Reading changes in an antibody Fv against a DUF433 domain-containing protein

The target, a DUF433 domain-containing protein: MKTAPRVISNPAILGGKLVVKGTRISVEFILELMTSGMTVSEIIKEYPQLTAADIKAAFNQDIATAIT

The starting Fv, with heavy (H:) and light (L:) chains each numbered sequentially: VH: QVQLQQSGAELVKPGASVKISCKASGVTNTFLWINWVKQRPGKGLEWIGQIYLANGDTNYNGKFKGKATLTADKSSSTAYMQLSSLSSEDSAVYFCARGAGGPGGTTMFYWGQGTSVTVSS VL: DIQMTQTTSSLSASLGDRVTISCRASQDINGYLNWYQQKPDGTVKLLIYYTSSLFSGVPSRFSGSGSGTDYSLTISNLEQEDIATYFCQQDDDLPLTFGGGTKLEIK

Here is the predicted structure of the unmutated complex.
Amino acid sequence: MKTAPRVISNPAILGGKLVVKGTRISVEFILELMTSGMTVSEIIKEYPQLTAADIKAAFNQDIATAIT
Amino acid sequence: QVQLQQSGAELVKPGASVKISCKASGVTNTFLWINWVKQRPGKGLEWIGQIYLANGDTNYNGKFKGKATLTADKSSSTAYMQLSSLSSEDSAVYFCARGAGGPGGTTMFYWGQGTSVTVSS
Amino acid sequence: DIQMTQTTSSLSASLGDRVTISCRASQDINGYLNWYQQKPDGTVKLLIYYTSSLFSGVPSRFSGSGSGTDYSLTISNLEQEDIATYFCQQDDDLPLTFGGGTKLEIK
Repeated sequence: MKTAPRVISNPAILGGKLVVKGTRISVEFILELMTSGMTVSEIIKEYPQLTAADIKAAFNQDIATAIT
Repeated sequence: QVQLQQSGAELVKPGASVKISCKASGVTNTFLWINWVKQRPGKGLEWIGQIYLANGDTNYNGKFKGKATLTADKSSSTAYMQLSSLSSEDSAVYFCARGAGGPGGTTMFYWGQGTSVTVSS
Repeated sequence: DIQMTQTTSSLSASLGDRVTISCRASQDINGYLNWYQQKPDGTVKLLIYYTSSLFSGVPSRFSGSGSGTDYSLTISNLEQEDIATYFCQQDDDLPLTFGGGTKLEIK
């Protein structure tokens, strides 16, 4: 079974930055929250449109970018 | 639990100013936007603007530039809206609402209880 | 500015009914459409964001749909607690704008 991507880019949204699908929350912002010391559960509590899977997808996207 | 507590009702005279507060409790950081919304009967809801608690950045609806001034005190997680040169058109209920973080926190997930402002001659 | 239109300002329905509230944007808003409920006591709560995403704690009898400029909120199996005014709001572009609201009454 194919899963829909959780992280997308759309030129009309934040100038094409990678965002969580259905939000205007960028991967970049999620990673900034994590580096500021927030846990996954704290992020979900503070940003209710995000799920744990969304945060995992943002983190996996960051790893892929750093490898290239 | 996230809560937005607004200051109490205001009865003011034309030409005066009023400052409304919105305290965010149950939050663990200041990386969030506070939106302000005006509601007059028959006019629906109007977005006034927003402020980012962490650094005080603002975006205003052009209709409210010069009328509304948004400020924040991040140490107390409190946003403020000052309305100046009050007239009868400013009589309304004013809501604060928490937006999601990042540029343009624009989905209003949690709303304050509203502050009634009545401008009477 | 993006104008949001709810052409039905008032709607009456019976308990158990299915109702649909419409909202139209003056331009494509790319699914960035939220729905809010305002109870008679003035309390405002988010129901649905990004067209169809149900906010935490909202009953599943609420659903949203649409694309482009045309969006709708559907309430299945109407209950007494659903007496409220419903607003759509776009968050595709600033300034944020709301529809005029649709007041739902039972009977």

All structures and effects here come from comparing computed models of the interface, and none is measured.

Problem 1. The first step changes N to L at position H:29 in CDR-H1 and S to K at position L:53 in CDR-L2. The starting design, our incumbent, has no reliable placement on the target, so neither residue has known partners. Is the variant worth synthesizing for tighter predicted binding?

Solution. No, it is predicted to bind worse. Its placement is also uncertain, so contacts cannot explain the loss. The incumbent stays.

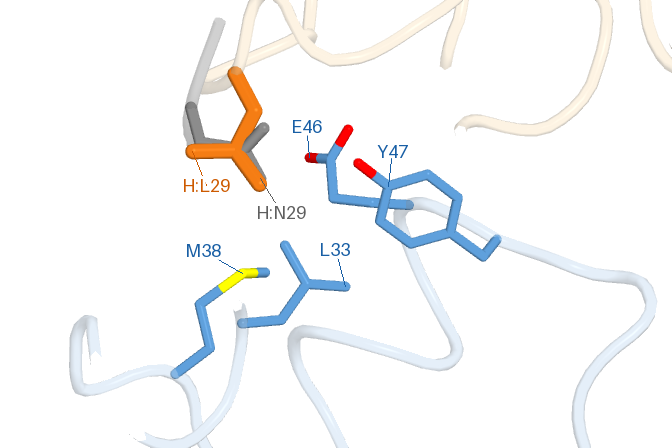
N to L at H:29 is shown with target L33, M38, E46 and Y47, with the old side chain gray, the new one orange and the target's residues blue. Throughout, dashed lines are the polar contacts of just the one model drawn; only those that persist from model to model count as bonds in the text.

Problem 2. Characterise the predicted effect of G to N at position H:26 in CDR-H1 with F to N at position H:109 in CDR-H3. Neither original residue has an assignable contact.

Solution. Unfavourable: modelled binding suffers, and the pair is dropped. Losing glycine's flexibility or an aromatic ring could matter, but the model offers no dependable contacts to check.

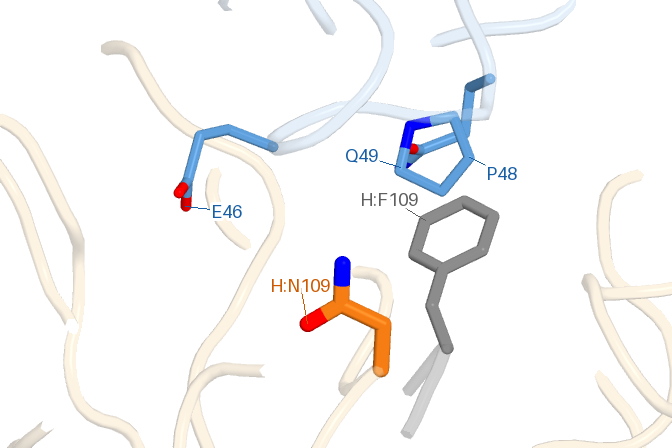
F to N at H:109, with target E46, P48 and Q49.

Problem 3. This step changes R to Y at position H:98, at the base of CDR-H3, where the arginine's partners are unknown. Is the variant predicted to bind more strongly?

Solution. No, it is predicted to bind more weakly and is discarded. The positive charge may be useful, though without a settled pose that remains a guess.

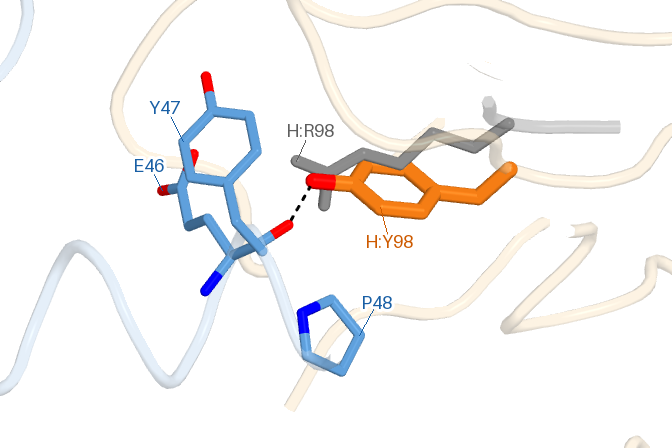
R to Y at H:98, with target E46, Y47 and P48.

Problem 4. What is the computed binding outcome of F to I at position H:31 in CDR-H1 with G to L at position H:102 in CDR-H3? Neither starting residue can be placed against the target.

Solution. A predicted reduction, so neither is kept. Both new side chains are branched and hydrophobic, but the complex stays unresolved and neither can be singled out.

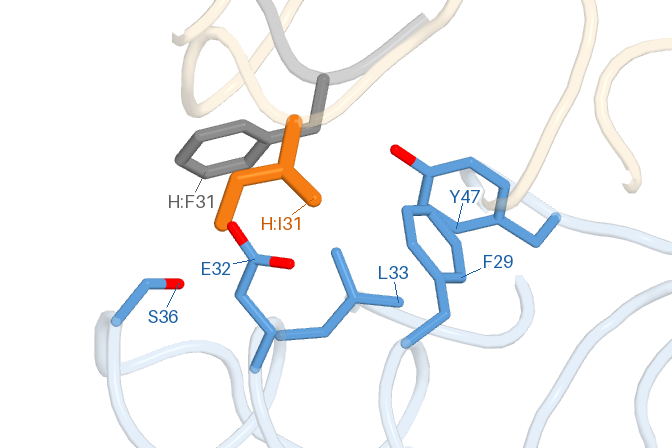
F to I at H:31, with target F29, E32, L33, S36 and Y47.

Problem 5. Take G to E at position H:102 alone, again replacing a glycine without known partners. Do the predictions make it worth synthesizing for tighter binding?

Solution. Probably not; predicted binding looks unchanged. The added acid does not settle the pose, and the starting design remains the incumbent.

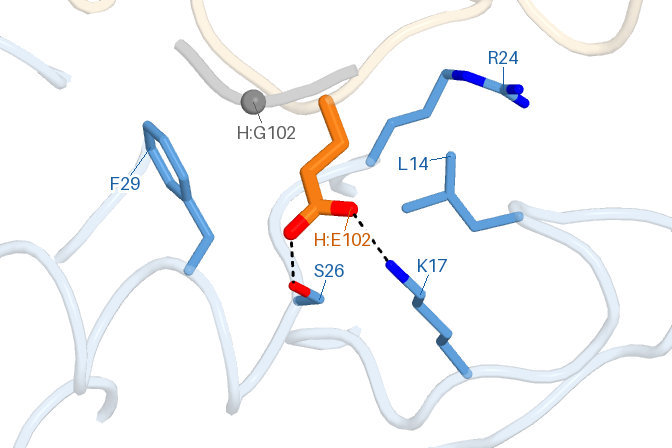
G to E at H:102, with target L14, K17, R24, S26 and F29.

Problem 6. Characterise the predicted effect of two CDR-H3 changes, G to E at position H:101 and F to M at position H:109. The incumbent gives no trustworthy contacts for either.

Solution. Unfavourable: computed binding suffers, and both are rejected. No contacts emerge to explain it. Each variant lacking H:F109 has lost ground, but always alongside another change.

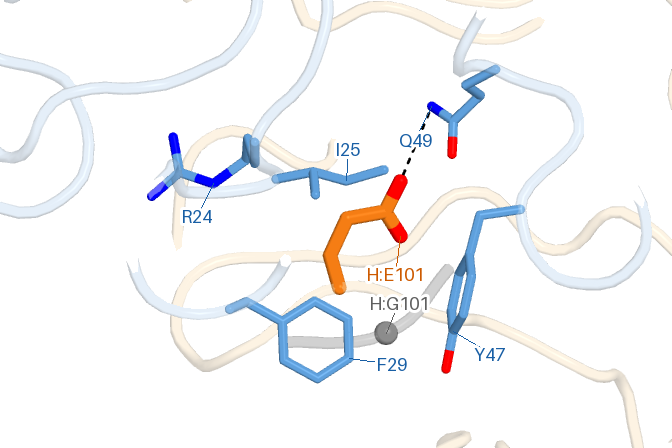
G to E at H:101, with target R24, I25, F29, Y47 and Q49.

Problem 7. This step changes G to A at position H:105 in CDR-H3 and Y to F at position L:32 in CDR-L1, both without established partners. Is stronger binding predicted?

Solution. Yes, it appears stronger in the model and becomes the incumbent. A credible pose emerges, with H:A105 against target R24 and L:F32 against target I13, T23 and R24. Alanine may steady the loop, and shedding a hydroxyl may ease packing, but the credit cannot be divided.

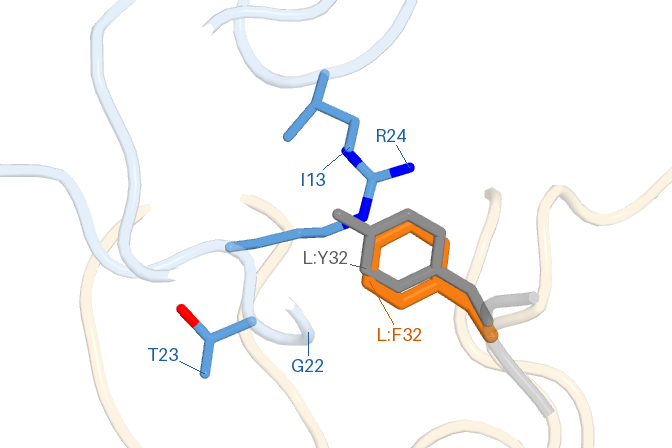
Y to F at L:32, with target I13, G22, T23 and R24.

Problem 8. H:A105 rests on target R24, and L:F55 in CDR-L2 rests on target P48. What is the modelled binding outcome of A to G at position H:105 with F to Y at position L:55?

Solution. A predicted reduction, and the incumbent stands. The pose becomes uncertain again despite L:F32 remaining. The loop may loosen without its methyl group, or the new hydroxyl may fit poorly beside the proline.

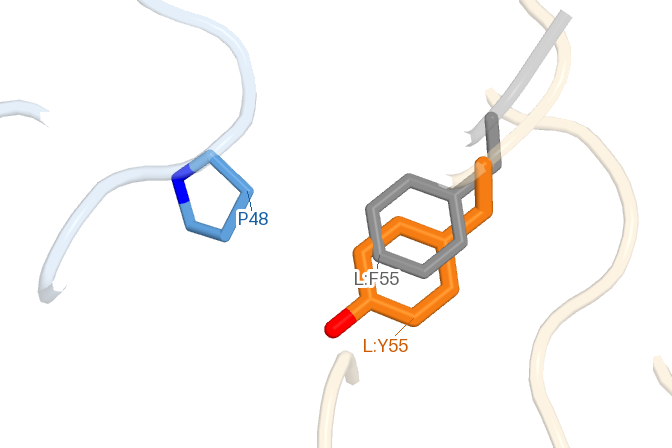
F to Y at L:55, with target P48.

Problem 9. The step is P to S at position H:103 in CDR-H3, where proline only grazes target L14. Is it worth synthesizing for tighter predicted binding?

Solution. Yes, likely worth it: predicted binding improves, and H:S103 joins the incumbent. Serine lightly touches target L14 and now R24. So faint a contact explains little; release from proline's rigid ring may let the loop sit better.

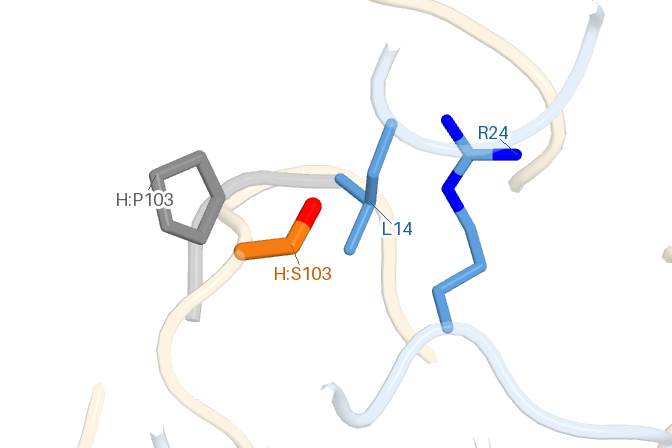
P to S at H:103, with target L14 and R24.

Problem 10. In CDR-H3, H:A100 lies against target Y47, while H:S103 brushes target L14 and R24. Characterise the predicted effect of A to Y at position H:100 with S to T at position H:103.

Solution. Strongly unfavourable: modelled binding suffers badly, and the pair is dropped. The Fv loses its defined placement. A large ring may not fit where alanine sat, although threonine's branching could also disturb the loop.

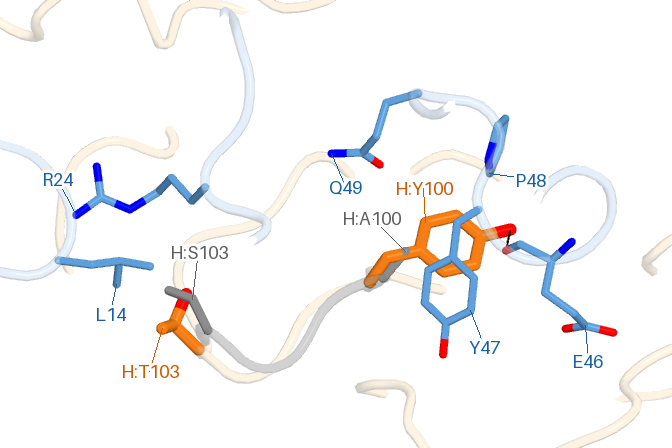
A to Y at H:100 and S to T at H:103, with target L14, R24, E46, Y47, P48 and Q49.

Problem 11. H:G101 skims target I25, F29 and Y47, and L:Y50 in CDR-L2 leans on target G22. Are G to Y at position H:101 and Y to N at position L:50 together predicted to strengthen binding?

Solution. No, predicted binding is far weaker, and neither is kept. No reliable pose survives. Crowding at H:101 and loss of the ring covering target G22 are both plausible causes.

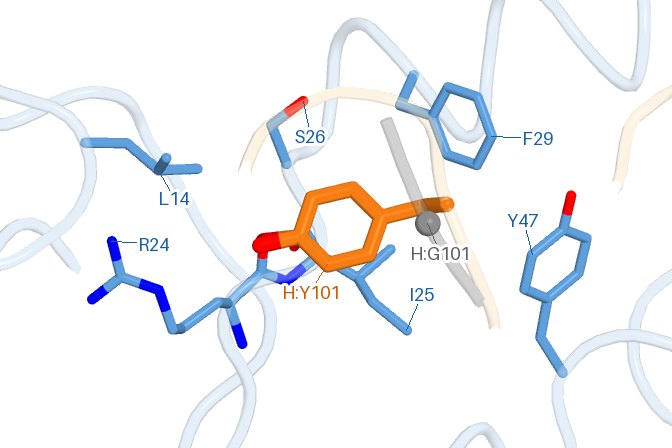
G to Y at H:101, with target L14, R24, I25, S26, F29 and Y47.

Problem 12. What is the computed binding outcome of G to K at position H:101 alone, replacing the glycine close to target I25, F29 and Y47?

Solution. A large predicted reduction, with the pose lost; the incumbent holds. Variants with acidic, aromatic and basic residues here have all fared worse, though only lysine is tested alone. This suggests too little room for a large side chain, or a backbone shape that needs glycine.

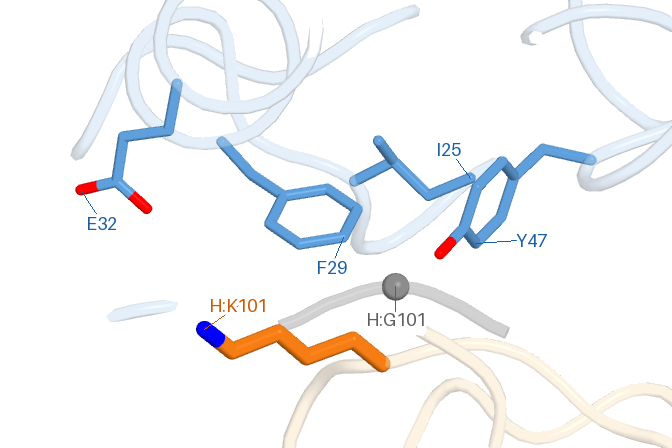
G to K at H:101, with target I25, F29, E32 and Y47.

Problem 13. H:G102 just reaches target F29, and L:F32 sits against target I13, T23 and R24. Do the predictions make G to E at position H:102 with F to W at position L:32 worth synthesizing for tighter binding?

Solution. Yes, very likely: predicted binding is far better, and this becomes the incumbent. H:E102 packs against target L14 and F29, forms a salt bridge with target K17, and hydrogen bonds to the side chain and backbone of target S26. L:W32 covers target G22, T23 and R24, leaving I13. Target R24 also gains packing from H:S103, plus a salt bridge and backbone hydrogen bond with L:D91, while H:F31 leaves target S36.

Glutamate seems to suit this mixed site, its carbon stem meeting hydrophobic residues and its tip meeting polar ones. Yet it made no difference in the starting design, so it may depend on the intervening changes or on tryptophan's broader ring. Neither change earns sole credit.

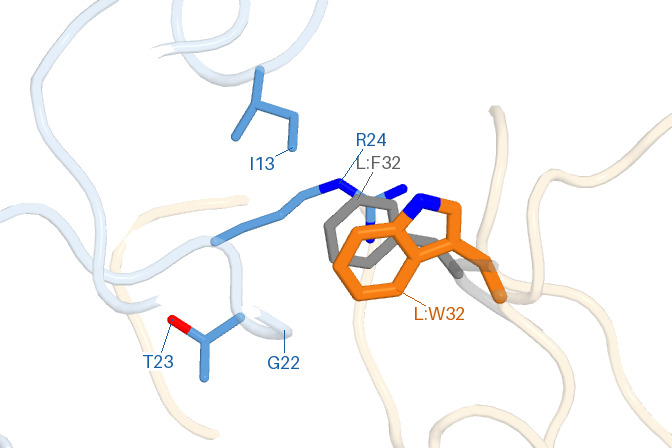
F to W at L:32, with target I13, G22, T23 and R24.

Problem 14. H:N29 touches target M38 and hydrogen bonds to target E46 and Y47. Characterise the predicted effect of N to L at position H:29, this time alone.

Solution. Neutral: modelled binding is essentially unaltered, so the incumbent stays. Leucine gives up the hydrogen bonds and nestles against target L33, S36 and M38. H:T28 gains contact with target M38 and H:F31 with target E32, but H:R98 loses its salt bridge to target E46. The new packing seems to offset the polar losses.

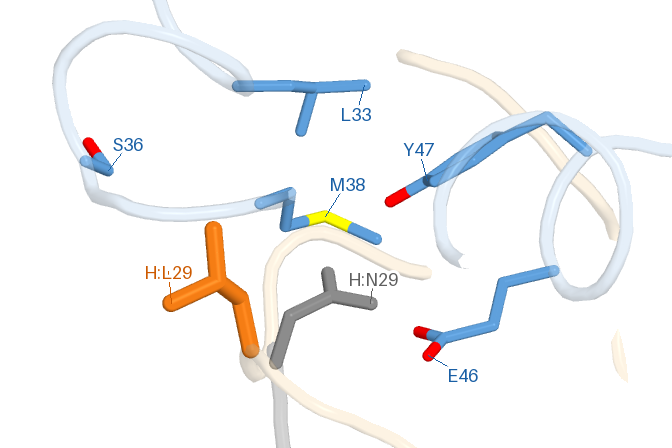
N to L at H:29, with target L33, S36, M38, E46 and Y47.

Problem 15. Combine N to L at position H:29 with D to N at position H:57 in CDR-H2. H:N29 engages target M38, E46 and Y47, whereas H:D57 has no consistent partner. Is stronger binding predicted?

Solution. No, it appears comparable in the model and is not adopted. The previous step's exchange of contacts recurs, and H:V2 also meets target E46. H:N57 finds no lasting partner either, which probably explains why removing the charge matters little.

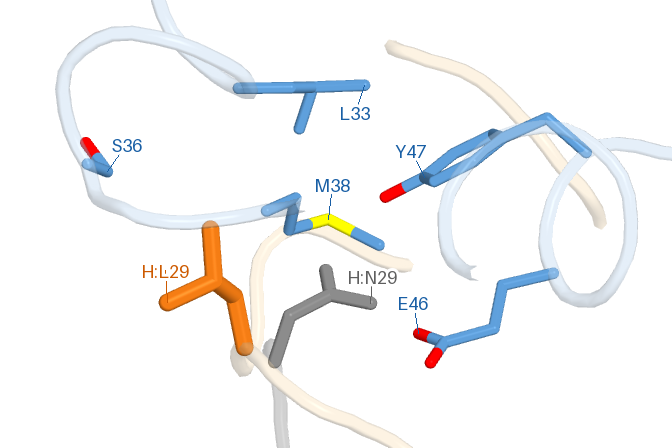
N to L at H:29 in the paired variant, with target L33, S36, M38, E46 and Y47.

Problem 16. L:D91 in CDR-L3 holds target R24 through a salt bridge and a backbone hydrogen bond. What is the computed binding outcome of D to G at position L:91?

Solution. A large predicted reduction, and the change is rejected. The backbone bond survives, but the salt bridge goes. H:N29 also leaves target M38, H:T28 meets target E46, and H:R98 loses its bridge to E46. That last loss was tolerated in steps 14 and 15, so the missing charge pair with target R24 is the likelier cause.

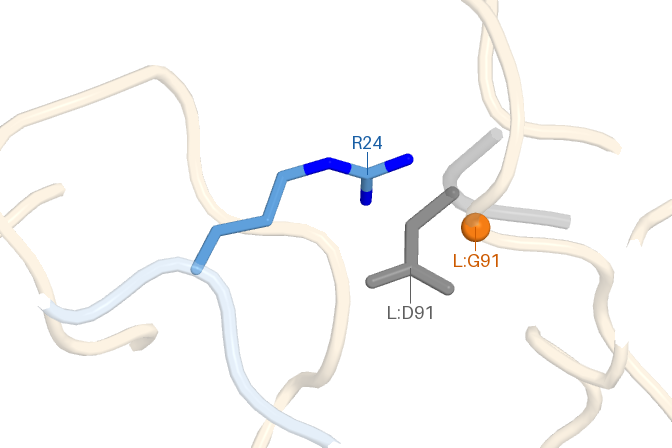
D to G at L:91, with target R24.

The best design overall is the incumbent from step 13: VH: QVQLQQSGAELVKPGASVKISCKASGVTNTFLWINWVKQRPGKGLEWIGQIYLANGDTNYNGKFKGKATLTADKSSSTAYMQLSSLSSEDSAVYFCARGAGESGATTMFYWGQGTSVTVSS VL: DIQMTQTTSSLSASLGDRVTISCRASQDINGWLNWYQQKPDGTVKLLIYYTSSLFSGVPSRFSGSGSGTDYSLTISNLEQEDIATYFCQQDDDLPLTFGGGTKLEIK

It carries G to E at H:102, P to S at H:103, G to A at H:105 and Y to W at L:32. It is predicted to bind far better than the start, with moderate confidence in its interface.

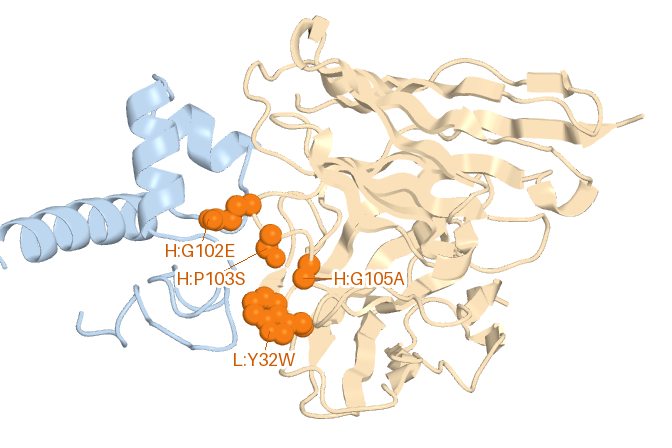
The whole final complex, with the target pale blue, the binder pale orange and side chains that differ from the start as orange spheres.

The predictions favor a binder that surrounds target R24, with an acid at L:91, a broad aromatic ring at L:32, and small residues at H:103 and H:105. They also favor, in this setting, glutamate at H:102, reaching past target L14 and F29 to K17 and S26.

A second patch spans target K45 to Q49. Here the model places H:R98 against the acidic E46, H:A100 against Y47, and the aromatics H:F109, H:Y110, L:Y49 and L:F55 around P48 and Q49. Nearby, H:F31 covers target F29 and L33, and L:Y50 covers target G22 in the first patch. Support for these residues comes mostly from contacts and paired changes. H:29 accepts asparagine or leucine, and H:57 appears to matter little.

Above all, the predictions favor keeping glycine at H:101 and the acid at L:91. More tentatively, they advise against bulk at H:100, proline at H:103 and stripping aromatic rings from the interface.